Tuning a minibinder against a DUF1871 family protein

A tyrosine stands on a loop of the target, a DUF1871 family protein from Clostridium jeddahense, close to hydrophobic side chains and a run of acidic residues. A helical minibinder of 79 residues is modelled against this site. Nothing here is measured in a laboratory: every structure and outcome is computed.

Target sequence: MKICLDHKMIFKNIKPIIDNWDPIDLLPYSPNDEYDNETSRIANQVEGKSADELAQIVFDVFSSSFNHGVFQKSLNECRMIALKILTTLSMI

Starting binder sequence: MSLAEQFKAAFKQRFPTLSDRGAQEAADGAAGWVDHKSAPILADNSLSEGEKRRRRQQVINLAAGLFMRYIDRQLAKNQ

The two are predicted to dock like this:
Amino acid sequence: MKICLDHKMIFKNIKPIIDNWDPIDLLPYSPNDEYDNETSRIANQVEGKSADELAQIVFDVFSSSFNHGVFQKSLNECRMIALKILTTLSMI
Amino acid sequence: MSLAEQFKAAFKQRFPTLSDRGAQEAADGAAGWVDHKSAPILADNSLSEGEKRRRRQQVINLAAGLFMRYIDRQLAKNQ
């Protein structure tokens, strides 16, 4: 039986994945919490999602947060991130 | 005037409540980000000097918007 995860636990586990990805190359030039808005929005939507669905969520969250000239990662790269997220959450 | 000084002036003009330290930090970040994103442009020997300047200006314009959004978020935390 799968334990239902709350937002704080999901956020804590995906934040390192998003920050290490650093898709805008921002973290060397900004505080460590720069992606926390995007991470929280992803965390709110992760439950019950397939890798393809989560990839689209990651892509949409960053595309809505950042100018198209700034966020240029592909849906395929977002799928790689989605897979890391799902794998990490499966291990809790 | 250095790029960081230009960013700092623009940020203080746009955000009058921004502290000098906040403006300096944001400006240093923006200038560093521009240098990072511009490095492959400046190293591309297939580009003319004019095209390098044009593309670097595009990076500068993106940095201005990006770091004004960063400042907005930082100011919102203090409310």
């Amino acid at each position: 039986m799968k334990i239902c995860l709350d937002h704080k636990m999901i956020f804590k586990n995906i934040k390192p994945i998003i920050d290490n990805w650093d898709p805008i190359d921002l973290l060397p030039y900004s505080p460590n919490d720069e992606y926390d808005n995007e991470t929280s929005r992803i965390a709110n939507q992760v439950e019950g999602k397939s890798a393809d669905e989560l990839a689209q969520i990651v892509f949409d969250v960053f595309s809505s947060s950042f100018n198209h000239g700034v966020f240029q990662k592909s849906l395929n790269e977002c799928r790689m991130i989605a897979l890391k997220i799902l794998t990490t959450l499966s291990m809790i | 005037m250095s790029l960081a000084e230009q960013f700092k002036a623009a940020f203080k003009q746009r955000f009058p409540t921004l502290s000098d330290r906040g403006a300096q930090e944001a400006a240093d970040g923006a200038a560093g980000w521009v240098d990072h994103k511009s490095a492959p442009i400046l190293a591309d020997n297939s580009l003319s000097e004019g095209e390098k300047r044009r593309r670097r200006q595009q990076v500068i314009n993106l940095a201005a918007g990006l770091f004004m959004r960063y400042i907005d978020r930082q100011l919102a935390k203090n409310q």

The binder faces the target with its second and third helices. Each mutant carries one replacement in the binder and is compared with the current lead, initially the starting design.

How would p.His36Leu change the predicted interaction with the target?

Result: It would weaken it. In the binder's second helix, His36 rests against target Asp25 and Tyr29, and leucine does the same. The contacts leave the drop unexplained, though a polar ring may suit the neighbouring aspartate better than a hydrocarbon does.

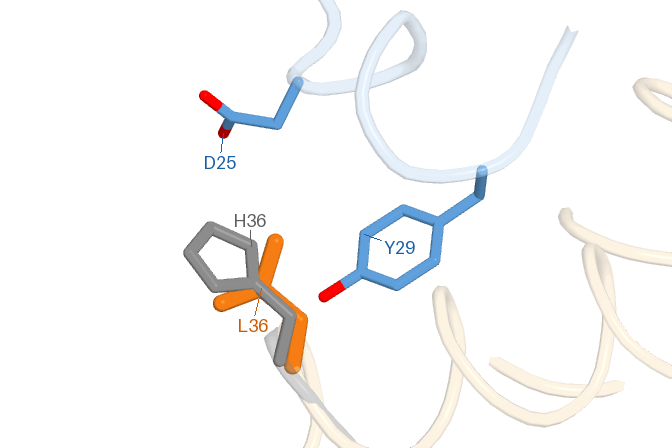
The p.His36Leu replacement beside target Asp25 and Tyr29, with the old side chain gray, the new one orange and target residues blue. In every panel, a dashed line is a polar contact in that particular model; the discussion ignores those that don't recur across predictions.

In which direction does predicted affinity move with p.Leu66Arg?

Result: Sharply downward. Leu66, in the binder's third helix, nestles among target Leu26, Phe66 and Val70. With arginine, no reliable bound arrangement emerges, probably because this hydrophobic patch accommodates a charge poorly.

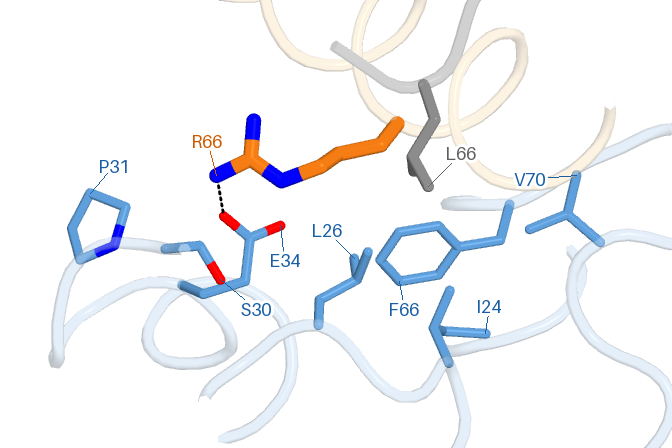
The p.Leu66Arg replacement, with target residues including Leu26, Phe66 and Val70.

True or false: p.Gln74His is predicted to weaken binding.

Result: False; predicted binding barely shifts. Gln74, late in the binder's third helix, only grazes target Asp33, and histidine finds no lasting partner, so little seems at stake. Binder Arg69 also loses its hydrogen bond to the backbone of target Ser65, without evident cost. The lead keeps glutamine.

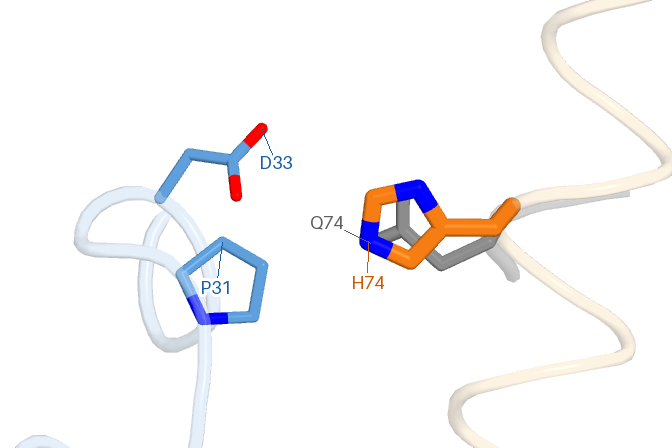
The p.Gln74His replacement with target Pro31 and Asp33.

Does p.Trp33Tyr damage binding in the model?

Result: It does; predicted binding suffers badly. Trp33, in the binder's second helix, lies against target Leu26 and Tyr29 and hydrogen-bonds to the backbone of Ile24. Tyrosine retains the packing but not the bond, suggesting that the position of tryptophan's ring NH matters. Binder His36 and Tyr70 gain hydrogen bonds, but other contacts go, including the salt bridge from binder Arg73 to target Glu34.

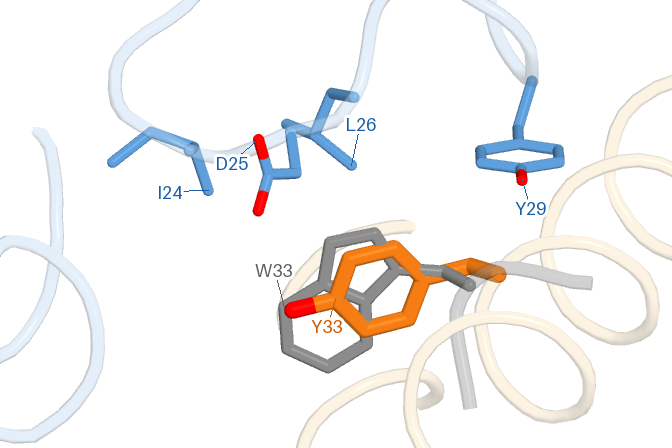
The p.Trp33Tyr replacement with target Ile24, Asp25, Leu26 and Tyr29.

Is p.Arg69Ser worth making?

Result: Not for binding; no real change is expected. From the third helix, binder Arg69 leans on target Phe66 and hydrogen-bonds to the Ser65 backbone. Serine keeps no stable contact, and binder Arg73 loses its salt bridge to target Glu38. These interactions appear dispensable in this design, but with nothing gained, arginine stays.

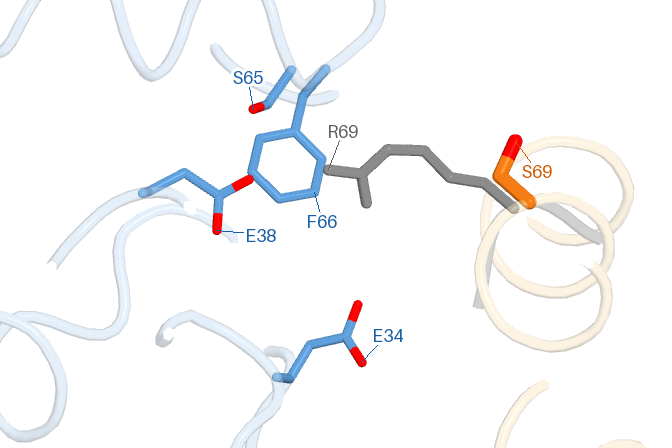
The p.Arg69Ser replacement with target Glu34, Glu38, Ser65 and Phe66.

Is p.Gly29Trp harmful or helpful to the modelled complex?

Result: Harmful. Gly29, in the binder's second helix, just brushes target Tyr29, whereas tryptophan spreads across Tyr29, Ser30 and Pro31. Extra contact need not mean a better fit, and the large ring may crowd a place where helix and loop approach closely.

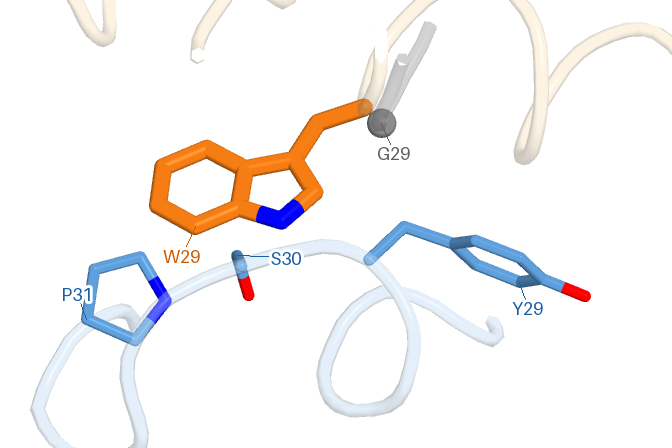
The p.Gly29Trp replacement with target Tyr29, Ser30 and Pro31.

What would p.Gly29Ile do to the predicted interaction?

Result: It would weaken it greatly. Glycine's light touch on target Tyr29 gives way to a complex that cannot be modelled with confidence. Isoleucine is smaller than tryptophan yet fares worse, so size alone is not the explanation. Its branch next to the backbone may be especially hard to fit.

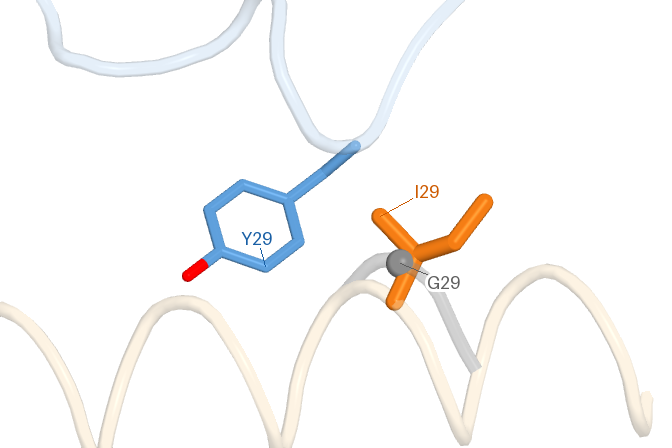
The p.Gly29Ile replacement with target Tyr29.

Which way does computed affinity go with p.Trp33Asn?

Result: Steeply downward. The binder no longer settles convincingly on the target. Asparagine can donate a hydrogen bond, but it probably lacks the reach to find the target's Ile24 backbone and the surface to cover Leu26 and Tyr29. Together with the tyrosine mutant, this suggests that the site needs tryptophan's combination of breadth and bonding.

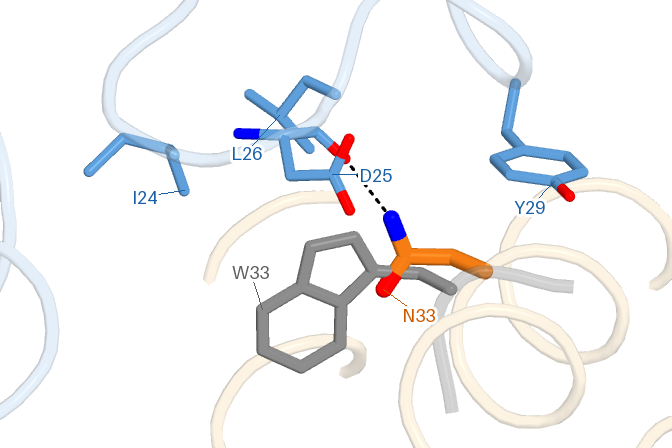
The p.Trp33Asn replacement with target Ile24, Asp25, Leu26 and Tyr29.

True or false: p.Leu66Trp lowers predicted affinity.

Result: True, and by a wide margin. Where leucine fits against target Leu26, Phe66 and Val70, tryptophan yields no trustworthy docking. Being hydrophobic is evidently not enough, and the fused rings may be too wide for the space.

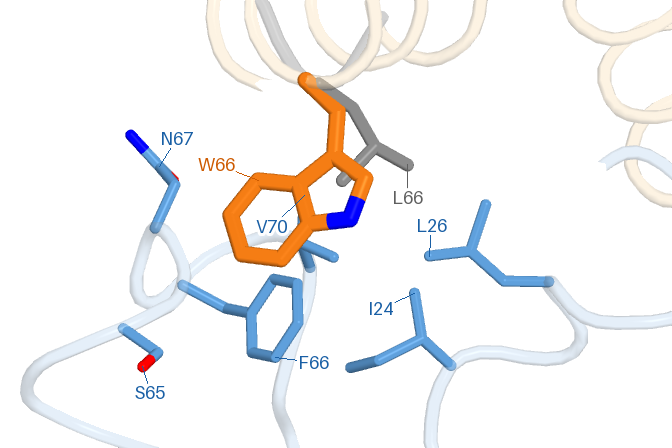
The p.Leu66Trp mutant laid onto the earlier design's pose, with target residues including Leu26, Phe66 and Val70.

Does p.Leu66Tyr impair modelled binding?

Result: It doesn't; predicted binding is stable. Tyrosine keeps target Phe66, trades Leu26 and Val70 for Ile24, and hydrogen-bonds to the Asn67 backbone. Around it, binder Trp33 picks up target Val70, binder Leu62 loses its packing, and binder Arg69 switches its backbone partner from Ser65 to Glu34. This looks like an alternative fit of similar quality, and leucine remains in the lead.

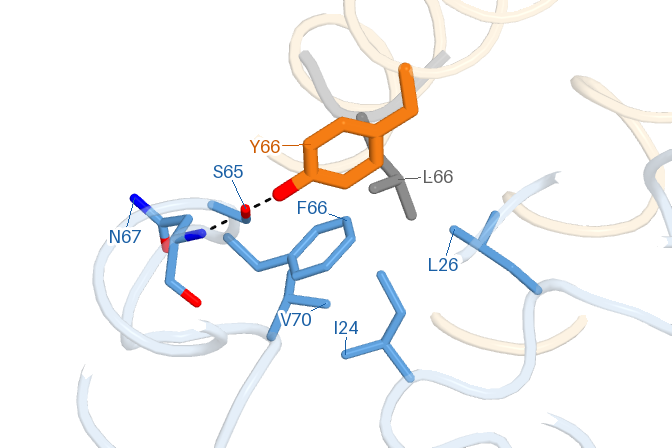
The p.Leu66Tyr replacement, with target residues including Ile24, Phe66 and Asn67.

Would p.Leu66His be worthwhile?

Result: Probably not; binding is predicted to fall heavily. Histidine still touches target Leu26 and Phe66 and adds a hydrogen bond to Glu34, but it leaves Val70. Binder Arg73 loses its salt bridge to that same Glu34, and new contacts from binder Trp33 and Tyr70 do not rescue the mutant. A polar ring may be ill suited to a patch that accepts leucine or tyrosine's largely nonpolar ring.

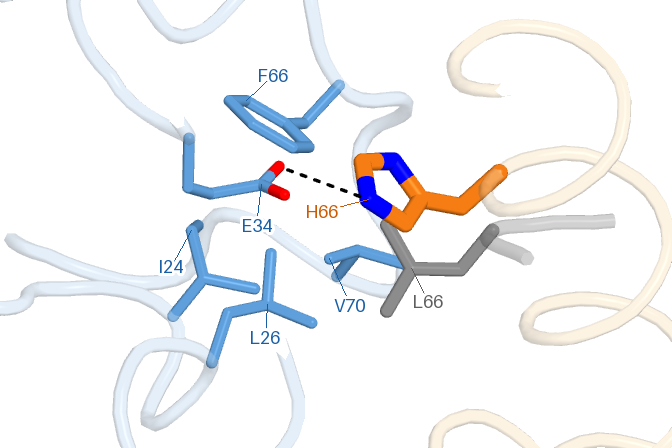
The p.Leu66His replacement, with target residues including Leu26, Glu34 and Phe66.

Does p.Leu62Asp hurt or help the predicted complex?

Result: It helps, and this mutant becomes the current lead. In the binder's third helix, Leu62 touches target Gly69 and Val70, while aspartate touches only Val70. Binder Arg73 now packs against target Glu34 and gives up its salt bridge to Glu38. These changes offer no clear reason for the gain, and the new charge has no evident partner on the target.

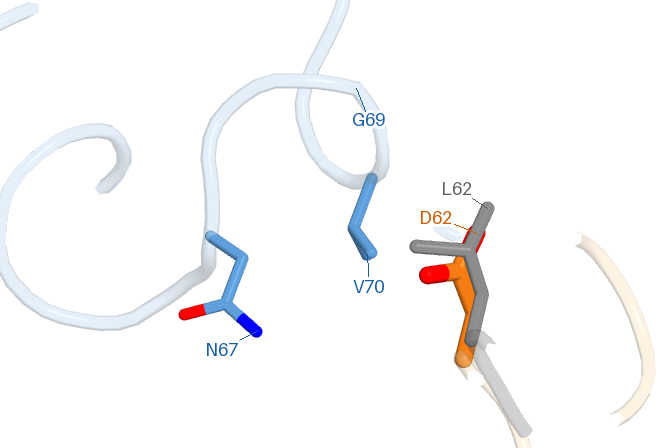
The p.Leu62Asp replacement with target Asn67, Gly69 and Val70.

How would p.Asp62Tyr alter the computed interaction?

Result: It likely wouldn't change it. Tyrosine extends the contact from target Val70 to Asn67 and Gly69, and binder Arg73 gains a hydrogen bond to the target's Asp33 backbone. Since such different side chains perform alike, neither negative charge nor small size seems essential. Asp62 is retained.

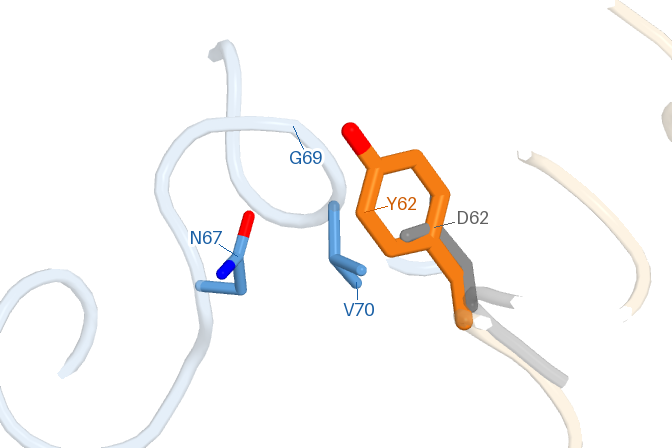
The p.Asp62Tyr replacement with target Asn67, Gly69 and Val70.

Where does predicted affinity head when p.Gly29Ile is made in the Asp62 lead?

Result: Far downward. Glycine again only skims target Tyr29, and isoleucine again leaves the binder without a dependable placement. The improvement on the third helix does not offset what is probably a poor fit on the second.

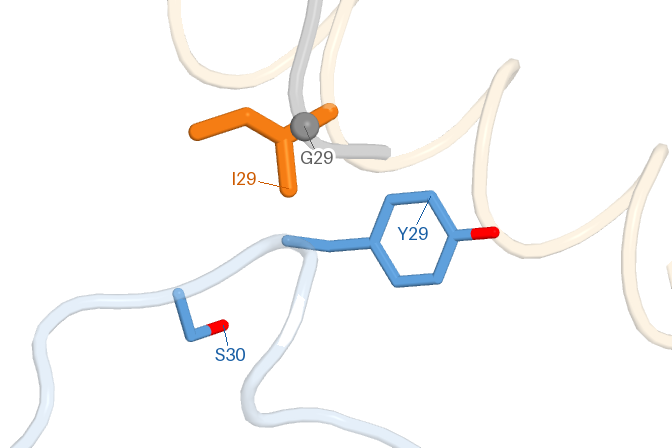
The p.Gly29Ile replacement with target Tyr29 and Ser30.

True or false: p.Arg69Asn weakens modelled binding.

Result: True, it is predicted to become weaker. In the current lead, binder Arg69 forms a salt bridge with target Glu38 besides contacting Ser65 and Phe66. Asparagine holds none of these, and binder Arg73 stops packing on target Glu34. Arginine may matter more now that it has taken over Glu38 from Arg73. However, the earlier neutral mutant used serine in a different lead, so background and side chain cannot be separated.

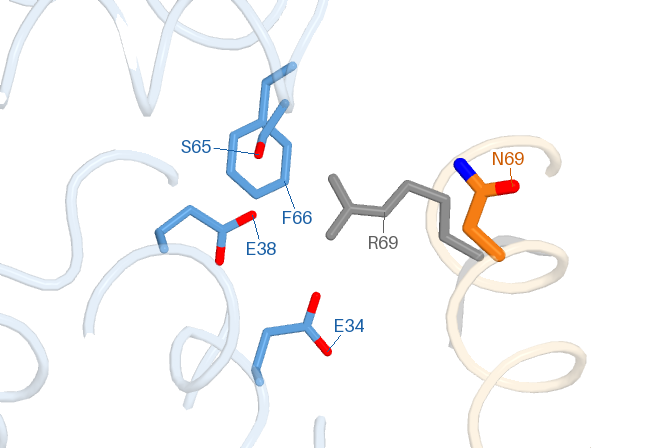
The p.Arg69Asn replacement with target Glu34, Glu38, Ser65 and Phe66.

Does p.Tyr70Val damage predicted binding?

Result: It doesn't; predicted binding improves greatly, making this the current lead. Tyr70, in the binder's third helix, rests on target Pro31, and valine contacts Glu34 as well as Pro31. Binder Gln74 now reaches Pro31 too, and binder Arg73 hydrogen-bonds to the target's Asp33 backbone. Removing the bulky ring plausibly lets the helix sit closer. The new bond is unlikely to be the whole explanation, since it also appears in the neutral p.Asp62Tyr mutant.

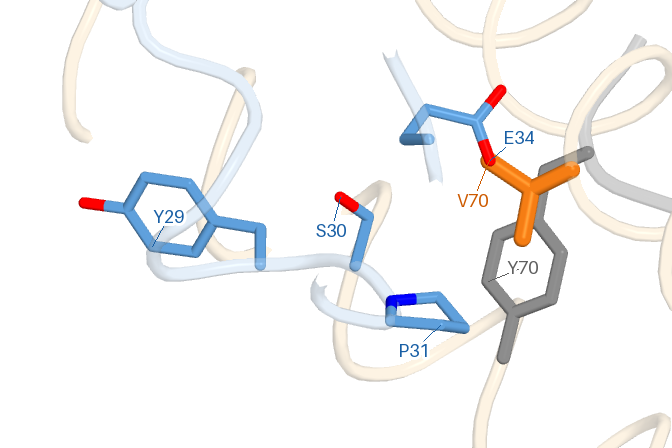
The p.Tyr70Val replacement with target Tyr29, Ser30, Pro31 and Glu34.

Is there anything to gain from p.Gly29Ser?

Result: Not for binding; little change is expected. Serine meets target Tyr29 more fully than glycine does, while binder Val70 shifts from target Pro31 to Ser30. A small, unbranched side chain apparently fits where isoleucine and tryptophan struggle. The lead keeps glycine.

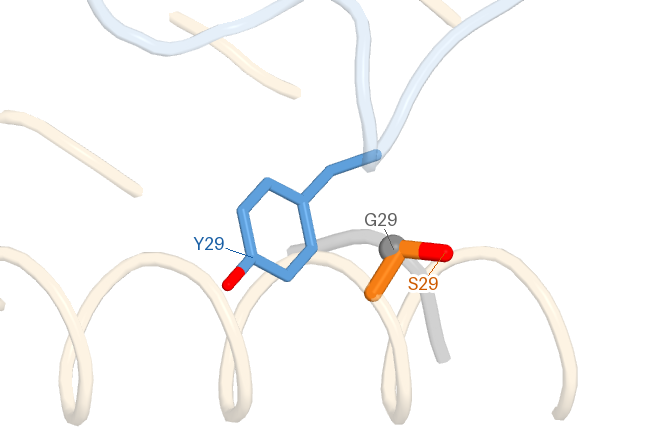
The p.Gly29Ser replacement with target Tyr29.

The best design overall is p.Leu62Asp + p.Tyr70Val. Its interface is modelled with confidence, and its predicted binding is far better than that of the starting design.

Final binder sequence: MSLAEQFKAAFKQRFPTLSDRGAQEAADGAAGWVDHKSAPILADNSLSEGEKRRRRQQVINDAAGLFMRVIDRQLAKNQ

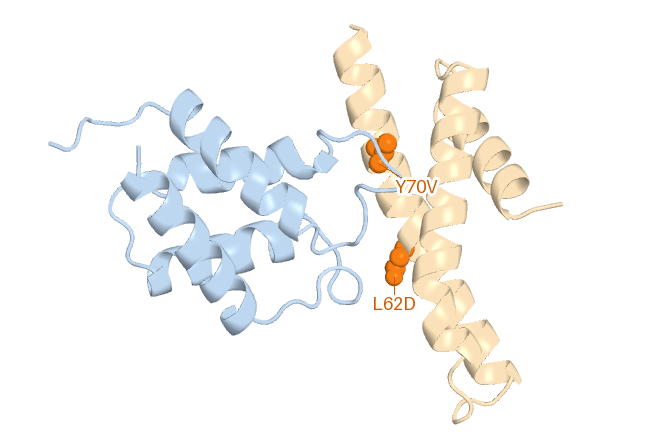
The whole final complex, with the target pale blue, the binder pale orange and the side chains of p.Leu62Asp + p.Tyr70Val as orange spheres.

Against this target, the predictions favor a snug hydrophobic centre with polar residues around it. Binder position 33 wants tryptophan, covering target Leu26 and Tyr29 while bonding to the Ile24 backbone. Position 66 suits leucine against target Ile24, Leu26, Phe66 and Val70, with tyrosine an alternative in the starting design. Compact valine at position 70 fits target Pro31 and Glu34 much better than tyrosine, and position 29 does best with glycine or serine.

Around this centre, the models favor histidine over leucine at binder position 36, aspartate or tyrosine over leucine at 62, and arginine over asparagine at 69, facing target Glu34 and Glu38. Binder Lys37, Arg73 and Lys77 pair with the target's acidic Asp25, Asp33 and Glu34, and binder Phe67 packs against Leu26 and Tyr29, although no mutant tests these positions directly. The predictions argue against bulk or branching at binder position 29, tyrosine or asparagine at 33, and arginine, histidine or tryptophan at 66.